# Side-chain changes in a minibinder against a Knr4/Smi1-like protein

The starting design is a 94-residue minibinder that sets three strands and a loop against a Knr4/Smi1-like domain-containing protein from Crossiella.

Target sequence, possibly one domain of the protein: MTTWNADHIRATLTAAAAKDPAGDYTLHPVLSEAAVAGFEAQHGITLPEDYRTFLLQVGNGGAGPDYGVHPLGETEPSPGGTLEIAEIGCDHYHHLVLTGPSRGRIWLDPNSGAGSAANFHDWYLTWLAAL

Starting binder sequence: MSIKEKLEELLKEFGRYEAKVEERPSKHGSLLFEIKIYDKKRKLERKTYVSARKRPNGKYYKVKVLETSEGVKFDEEDKKLSKKLAEVLLKAIQ

A model of the two together, with the target as the first chain:
Amino acid sequence: MTTWNADHIRATLTAAAAKDPAGDYTLHPVLSEAAVAGFEAQHGITLPEDYRTFLLQVGNGGAGPDYGVHPLGETEPSPGGTLEIAEIGCDHYHHLVLTGPSRGRIWLDPNSGAGSAANFHDWYLTWLAAL
Amino acid sequence: MSIKEKLEELLKEFGRYEAKVEERPSKHGSLLFEIKIYDKKRKLERKTYVSARKRPNGKYYKVKVLETSEGVKFDEEDKKLSKKLAEVLLKAIQ
């Protein structure tokens, strides 16, 4: 089970907001286990563990790479087994792979591994470290 | 001069690129331009996107440039173009 250092993340975002008041460094409140399990049951899926634990421990989206991380449920899983989790800008999006050998990776194209990151955890922390 | 025309003029200043710029609708209301670029040095066509995110108050911020050409290794002139495209849009939304 992935464990996040939520206090570190929140402190880092608070410091970033002080340096860039025009930016958006707000996280939504965390979800309950019931809310996440409900979404999984509704769509017949299991979220990759690092993303799932982010929602439970860190926040239900908001501050993140590019234009930010979607709250869970703003988008629905695709028939191809991906979930749009964040907006890059330029009408492009980050897609979390839910099924198959690439499960847990972040893709730019919901149908292929173009522009991928290894997983949600590394993708998010790489952004956080650059603030 | 329109943002479209400013972006096209920038590409002409480089000399290397021929471009057609089109404002496009976006899923979330971002200000979005699609730029079809013919790169005279590489003799190939690519697309570049420039956008600004819309705040709830209707003002724009967070200019992004996204390059979609597969397999192209950007040289210094390509990087300079991307930076300048962002600067043009950032100035226009002030």

The binder's S51, R53, K62 and K64 gather around target Y67, and its L32, Y49 and L66 lie against target C90. In the binder's loop, K27 and H28 reach target Y93. All structures and binding outcomes here are computed predictions, not measurements.

## 1. R53I and K64Y

Binder R53 hydrogen-bonds to target Y67, while K64 rests against that tyrosine and forms a salt bridge with target D66. With R53I and K64Y, the binder is predicted to bind far worse than the starting design. It cannot be placed reliably on the target. Losing both positive, hydrogen-bonding side chains is a plausible cause, though their effects are not separated.

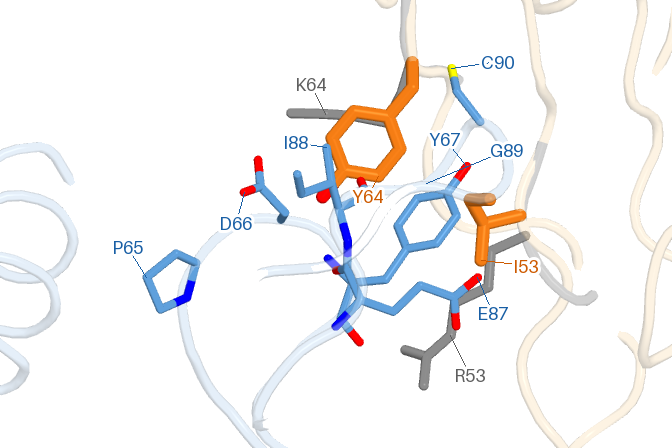
K64Y and R53I overlaid on the earlier pose near target D66 and Y67, with old side chains gray, new ones orange and target residues blue. These views use one predicted model apiece and draw its polar contacts as dashes; the description keeps to bonds found in a majority of the models.

## 2. R53L

R53L alone replaces the arginine that lies along target Y67 and hydrogen-bonds to its backbone. The takeaway is that predicted binding deteriorates. The pose is uncertain, but a leucine side chain cannot donate a hydrogen bond, which suggests that this position needs a polar tip.

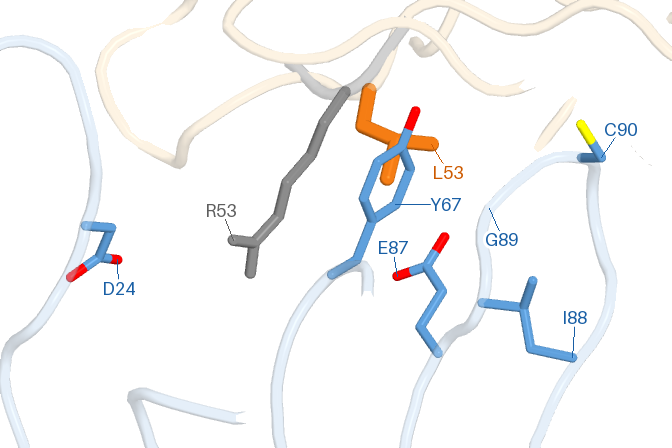
R53L overlaid on the earlier pose near target D24, Y67 and E87.

## 3. H28R

H28R replaces a loop histidine that touches target Y93. On evaluation, the change helps predicted binding, and this candidate becomes the best design so far. R28 keeps that contact and adds salt bridges to target E74 and E84, while binder S26 gains a hydrogen bond to target D91. A longer, reliably positive side chain probably suits this acidic patch.

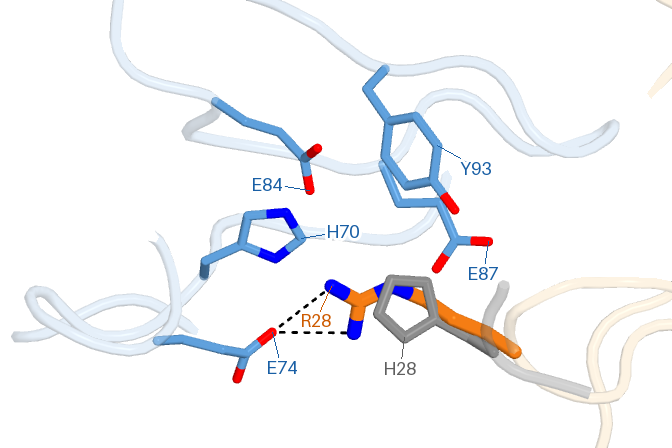
H28R with target H70, E74, E84 and Y93.

## 4. R28Q, V63A and T68V

R28Q replaces the arginine paired with target E74 and E84, V63A shortens a residue grazing target Y67, and T68V alters one touching target S112. The binder ends up with weaker predicted binding than the best design so far. The pose shifts: Q28 hydrogen-bonds to target E87, D91 and Y93, V68 meets target H92, and binder S51 loses its hydrogen bonds to target Y67. The new neutral contacts may not repay the lost salt bridges.

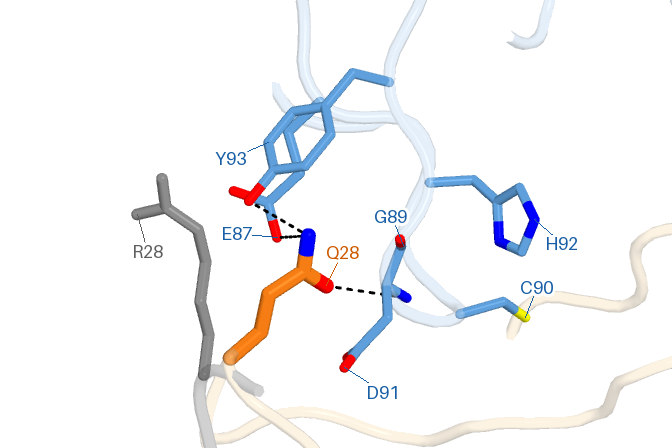
R28Q near target E87, D91 and Y93, with the old binder overlaid on the new pose.

## 5. R53K and E67D

R53K changes the basic residue on target Y67, and E67D shortens a glutamate that skims target S112. Here, predicted binding improves, and both changes are carried forward. K53 preserves the arginine's contacts, D67 makes no lasting contact, and binder R28 gains target H70. Lysine may fit more easily while still donating a hydrogen bond, but neither change can be credited alone.

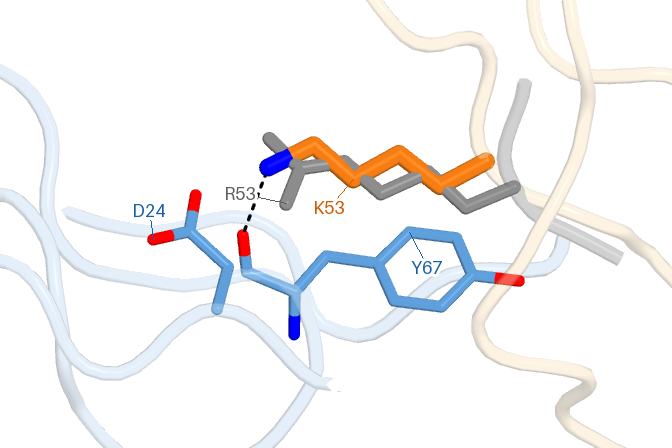
R53K with target D24 and Y67.

## 6. I37A, T48K and L90E

I37A, T48K and L90E fall in the binder's second strand, third strand and second helix, at positions with no persistent target contact. Evaluated together, they help predicted binding and are all retained. The new residues also stay clear of the target. Elsewhere, binder K64 gains packing against target D66, and R28 loses its salt bridge to target E84. The contacts do not explain the improvement.

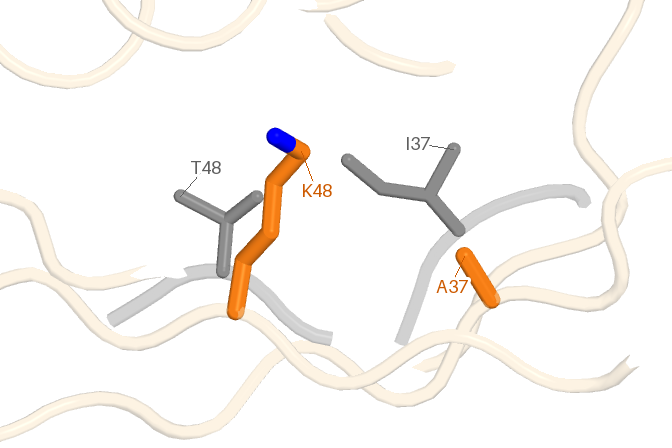
I37A and T48K, with no target residue near enough to draw.

## 7. K27Y, Y61N and K64V

K27Y and K64V replace lysines paired with target E84 and D66, respectively, and Y61N replaces a ring resting on target D24. The binder is expected to bind far worse than the best design so far. No dependable pose emerges. Removing positive charges that face an acidic surface is a likely contributor.

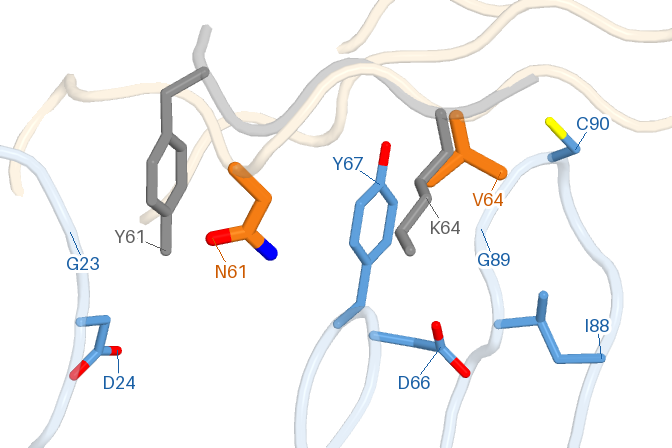
K64V and Y61N overlaid on the earlier pose near target D24, D66 and Y67.

## 8. K27R

K27R alters the lysine that pairs with target E84, touches target Y93 and bonds through its backbone to target D91. The upshot is that predicted binding holds steady, and the change is not adopted. R27 reproduces these contacts, so either long, positive side chain appears adequate.

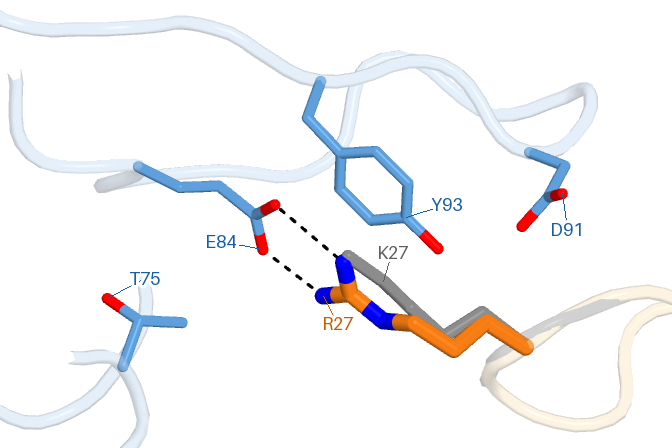
K27R with target E84, D91 and Y93.

## 9. T68V

Binder T68 now lies against target H92, and T68V swaps its hydroxyl for a methyl group. When evaluated, this neither helps nor hurts predicted binding, so threonine stays. V68 only brushes the histidine, suggesting that this contact contributes little.

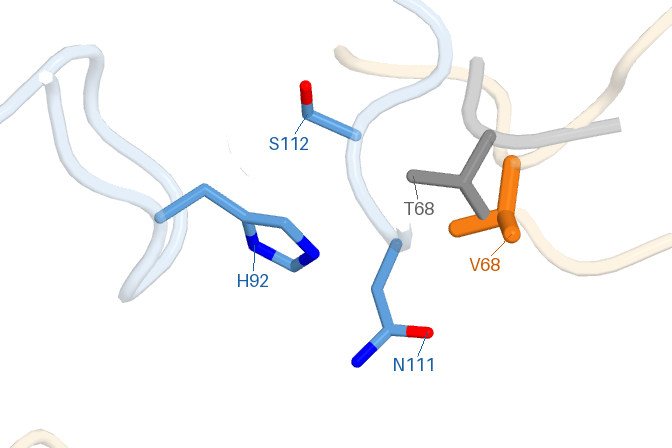
T68V with target H92, N111 and S112.

## 10. L66H

L66H replaces a fourth-strand leucine nestled against target C90 and H92. The binder ends up with far weaker predicted binding. H66 keeps both neighbours and even hydrogen-bonds to target H92, so lost contacts do not explain the drop. Burying a polar ring where leucine sat may cost more than the bond returns.

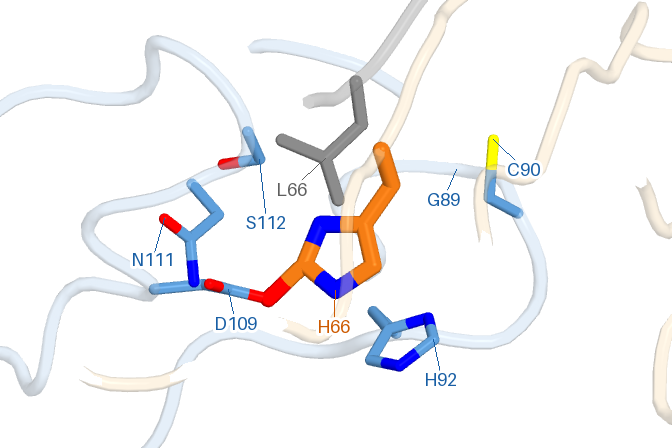
L66H with target G89, C90 and H92.

## 11. S51K and K53L

S51K replaces a serine hydrogen-bonded to target Y67 and the backbone of target C90, while K53L replaces a lysine bonded to the same tyrosine's backbone. The result is that predicted binding deteriorates sharply. The binder's placement is unreliable. Lysine may crowd the serine's site, and leucine at 53 is already unfavorable by itself in candidate 2.

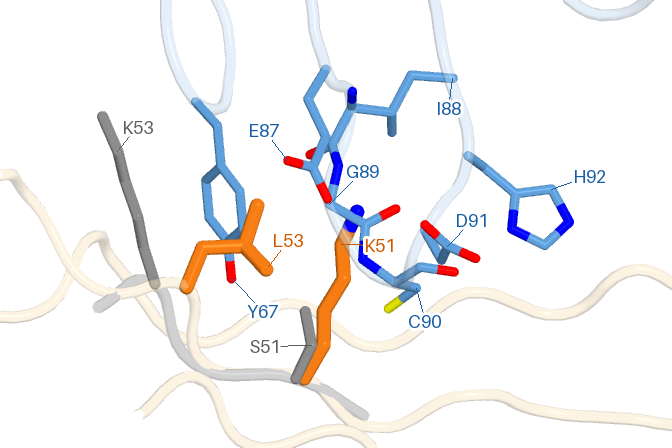
S51K and K53L overlaid on the earlier pose near target Y67 and C90.

## 12. P25L, R28E and R55V

P25L alters a proline grazing target D91, R28E reverses the charge paired with target E74, and R55V replaces an arginine bonded to the backbone of target A22. Assessed together, they greatly hurt predicted binding. E28 hydrogen-bonds to target Y93 but sits near the like-charged target E87. V55 loses contact, and binder K27 loses its salt bridge. Repulsion at the acidic patch probably contributes.

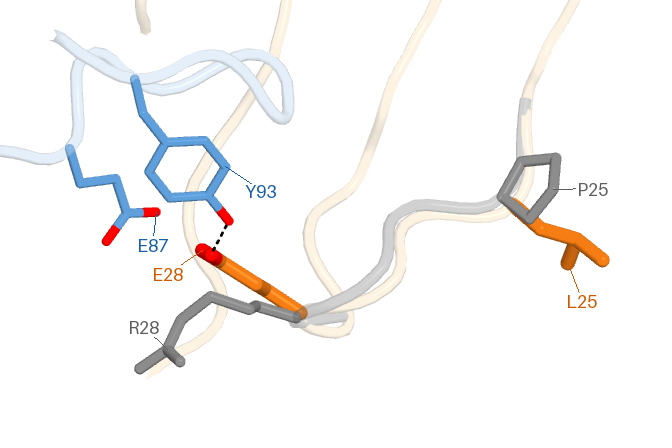
R28E and P25L near target E87 and Y93, with the old binder overlaid on the new pose.

## 13. L32V, A52I and L66N

L32V and L66N replace leucines against target C90, and A52I enlarges a residue at the edge of target Y67. With these changes, the binder is predicted to bind far worse. V32 and N66 still reach the cysteine, but N66 and binder Y49 no longer meet target H92, and R28 trades target E74 for E84. A polar residue at 66 may again be costly, although it is not isolated here.

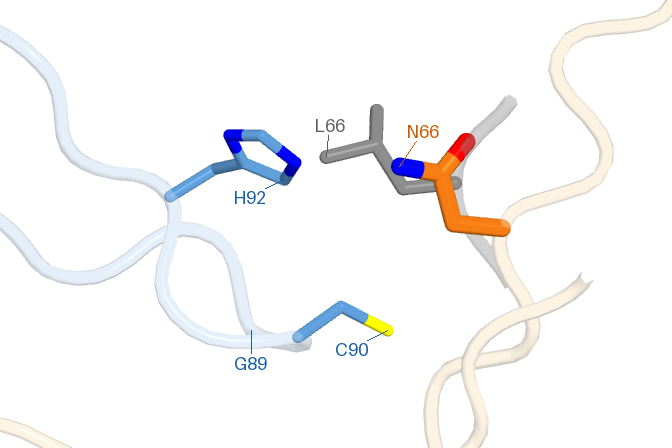
L66N with target G89, C90 and H92.

## 14. S30D, K62D and K64L

S30D alters a loop serine skimming target Y67 and E87, while K62D and K64L replace lysines that hold target D66 and Y67. The takeaway is a large fall in predicted binding. The complex has no well-defined pose. Adding acids and removing lysines beside the target's carboxylates plausibly turns attraction into repulsion.

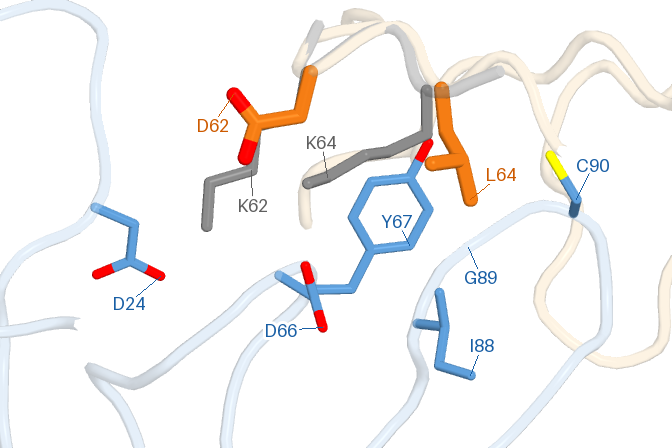
K64L and K62D overlaid on the earlier pose near target D24, D66 and Y67.

## 15. L32Y

L32Y puts an aromatic ring in place of the second-strand leucine on target C90. On evaluation, it hurts predicted binding. Y32 hydrogen-bonds to the cysteine's backbone and touches target D91, while binder T68 loses target H92. The larger ring may disturb the surrounding fit despite its added contacts.

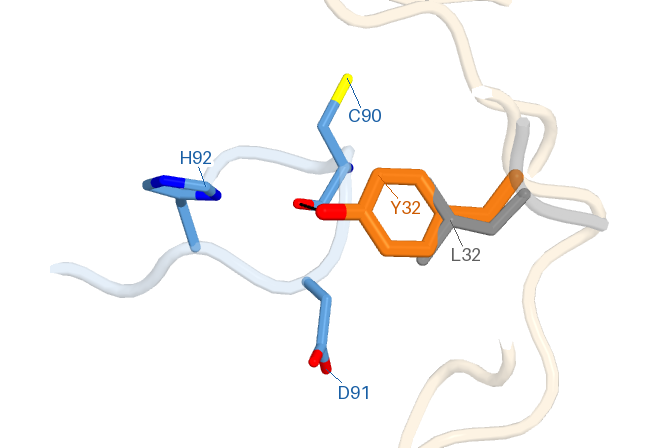
L32Y with target C90, D91 and H92.

## 16. L7F and K53R

L7F alters a first-helix residue with no regular target contact, and K53R restores arginine against target Y67. The binder ends up with poorer predicted binding. F7 stays off the target and R53 matches the lysine's contacts, leaving no evident cause. Together with candidate 5, this hints at a preference for lysine, but both comparisons include a second change.

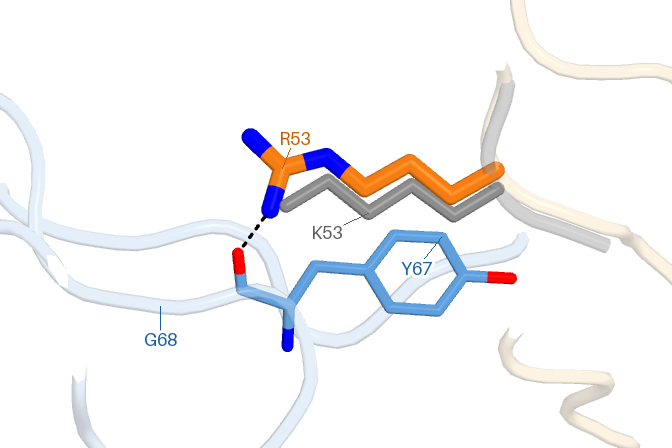
K53R with target Y67 and G68.

## 17. K27W, A52K and K64V

K27W and K64V replace the lysines paired with target E84 and D66, and A52K lengthens a residue grazing target Y67. Here, predicted binding deteriorates greatly. W27 only brushes target D91, K52 finds no stable partner, and V64 lies against target Y67, I88, G89 and C90. Nonpolar contact apparently fails to replace the lost salt bridges, though no single change can be blamed.

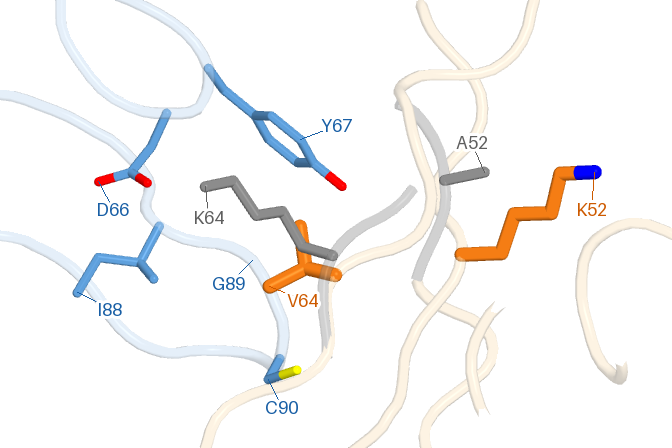
K64V and A52K with target D66, Y67, I88 and C90.

## The final design and what the target wants

The best design overall is candidate 6, which carries H28R, I37A, T48K, R53K, E67D and L90E. It is predicted to bind far better than the starting design, and its interface is modelled with confidence.

Final binder sequence: MSIKEKLEELLKEFGRYEAKVEERPSKRGSLLFEIKAYDKKRKLERKKYVSAKKRPNGKYYKVKVLDTSEGVKFDEEDKKLSKKLAEVLEKAIQ

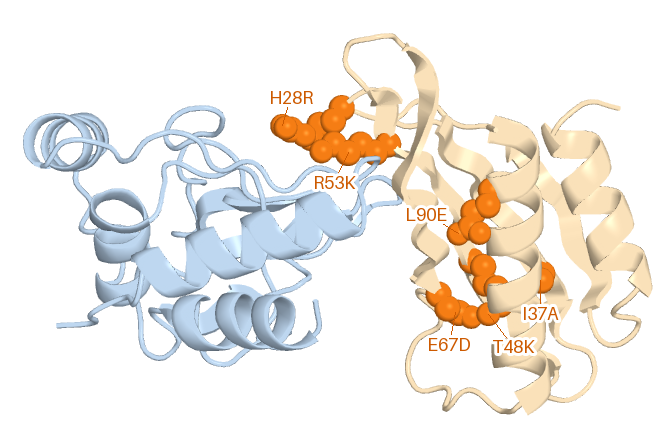
The final complex, with the target pale blue, the binder pale orange and side chains that differ from the start as orange spheres.

The predictions favor positive side chains around a compact nonpolar patch. In the binder's loop, they favor lysine or arginine at 27, facing target E84, and arginine at 28, facing target E74. H28R is the only improvement traced to a single change.

Around target D66 and Y67, they favor a small hydrogen-bonding serine at binder position 51 and lysines at 53, 62 and 64, although most of that evidence comes from combined changes. Against target C90, they favor leucine at binder positions 32 and 66, with the latter also covering target H92. Binder Y49 shares this patch but is never varied, and position 68 accepts threonine or valine.

The predictions disfavor acids facing the target's carboxylates, nonpolar replacements for the basic interface residues, polar residues at 66 and tyrosine at 32. An added hydrogen bond does not by itself mean better predicted binding.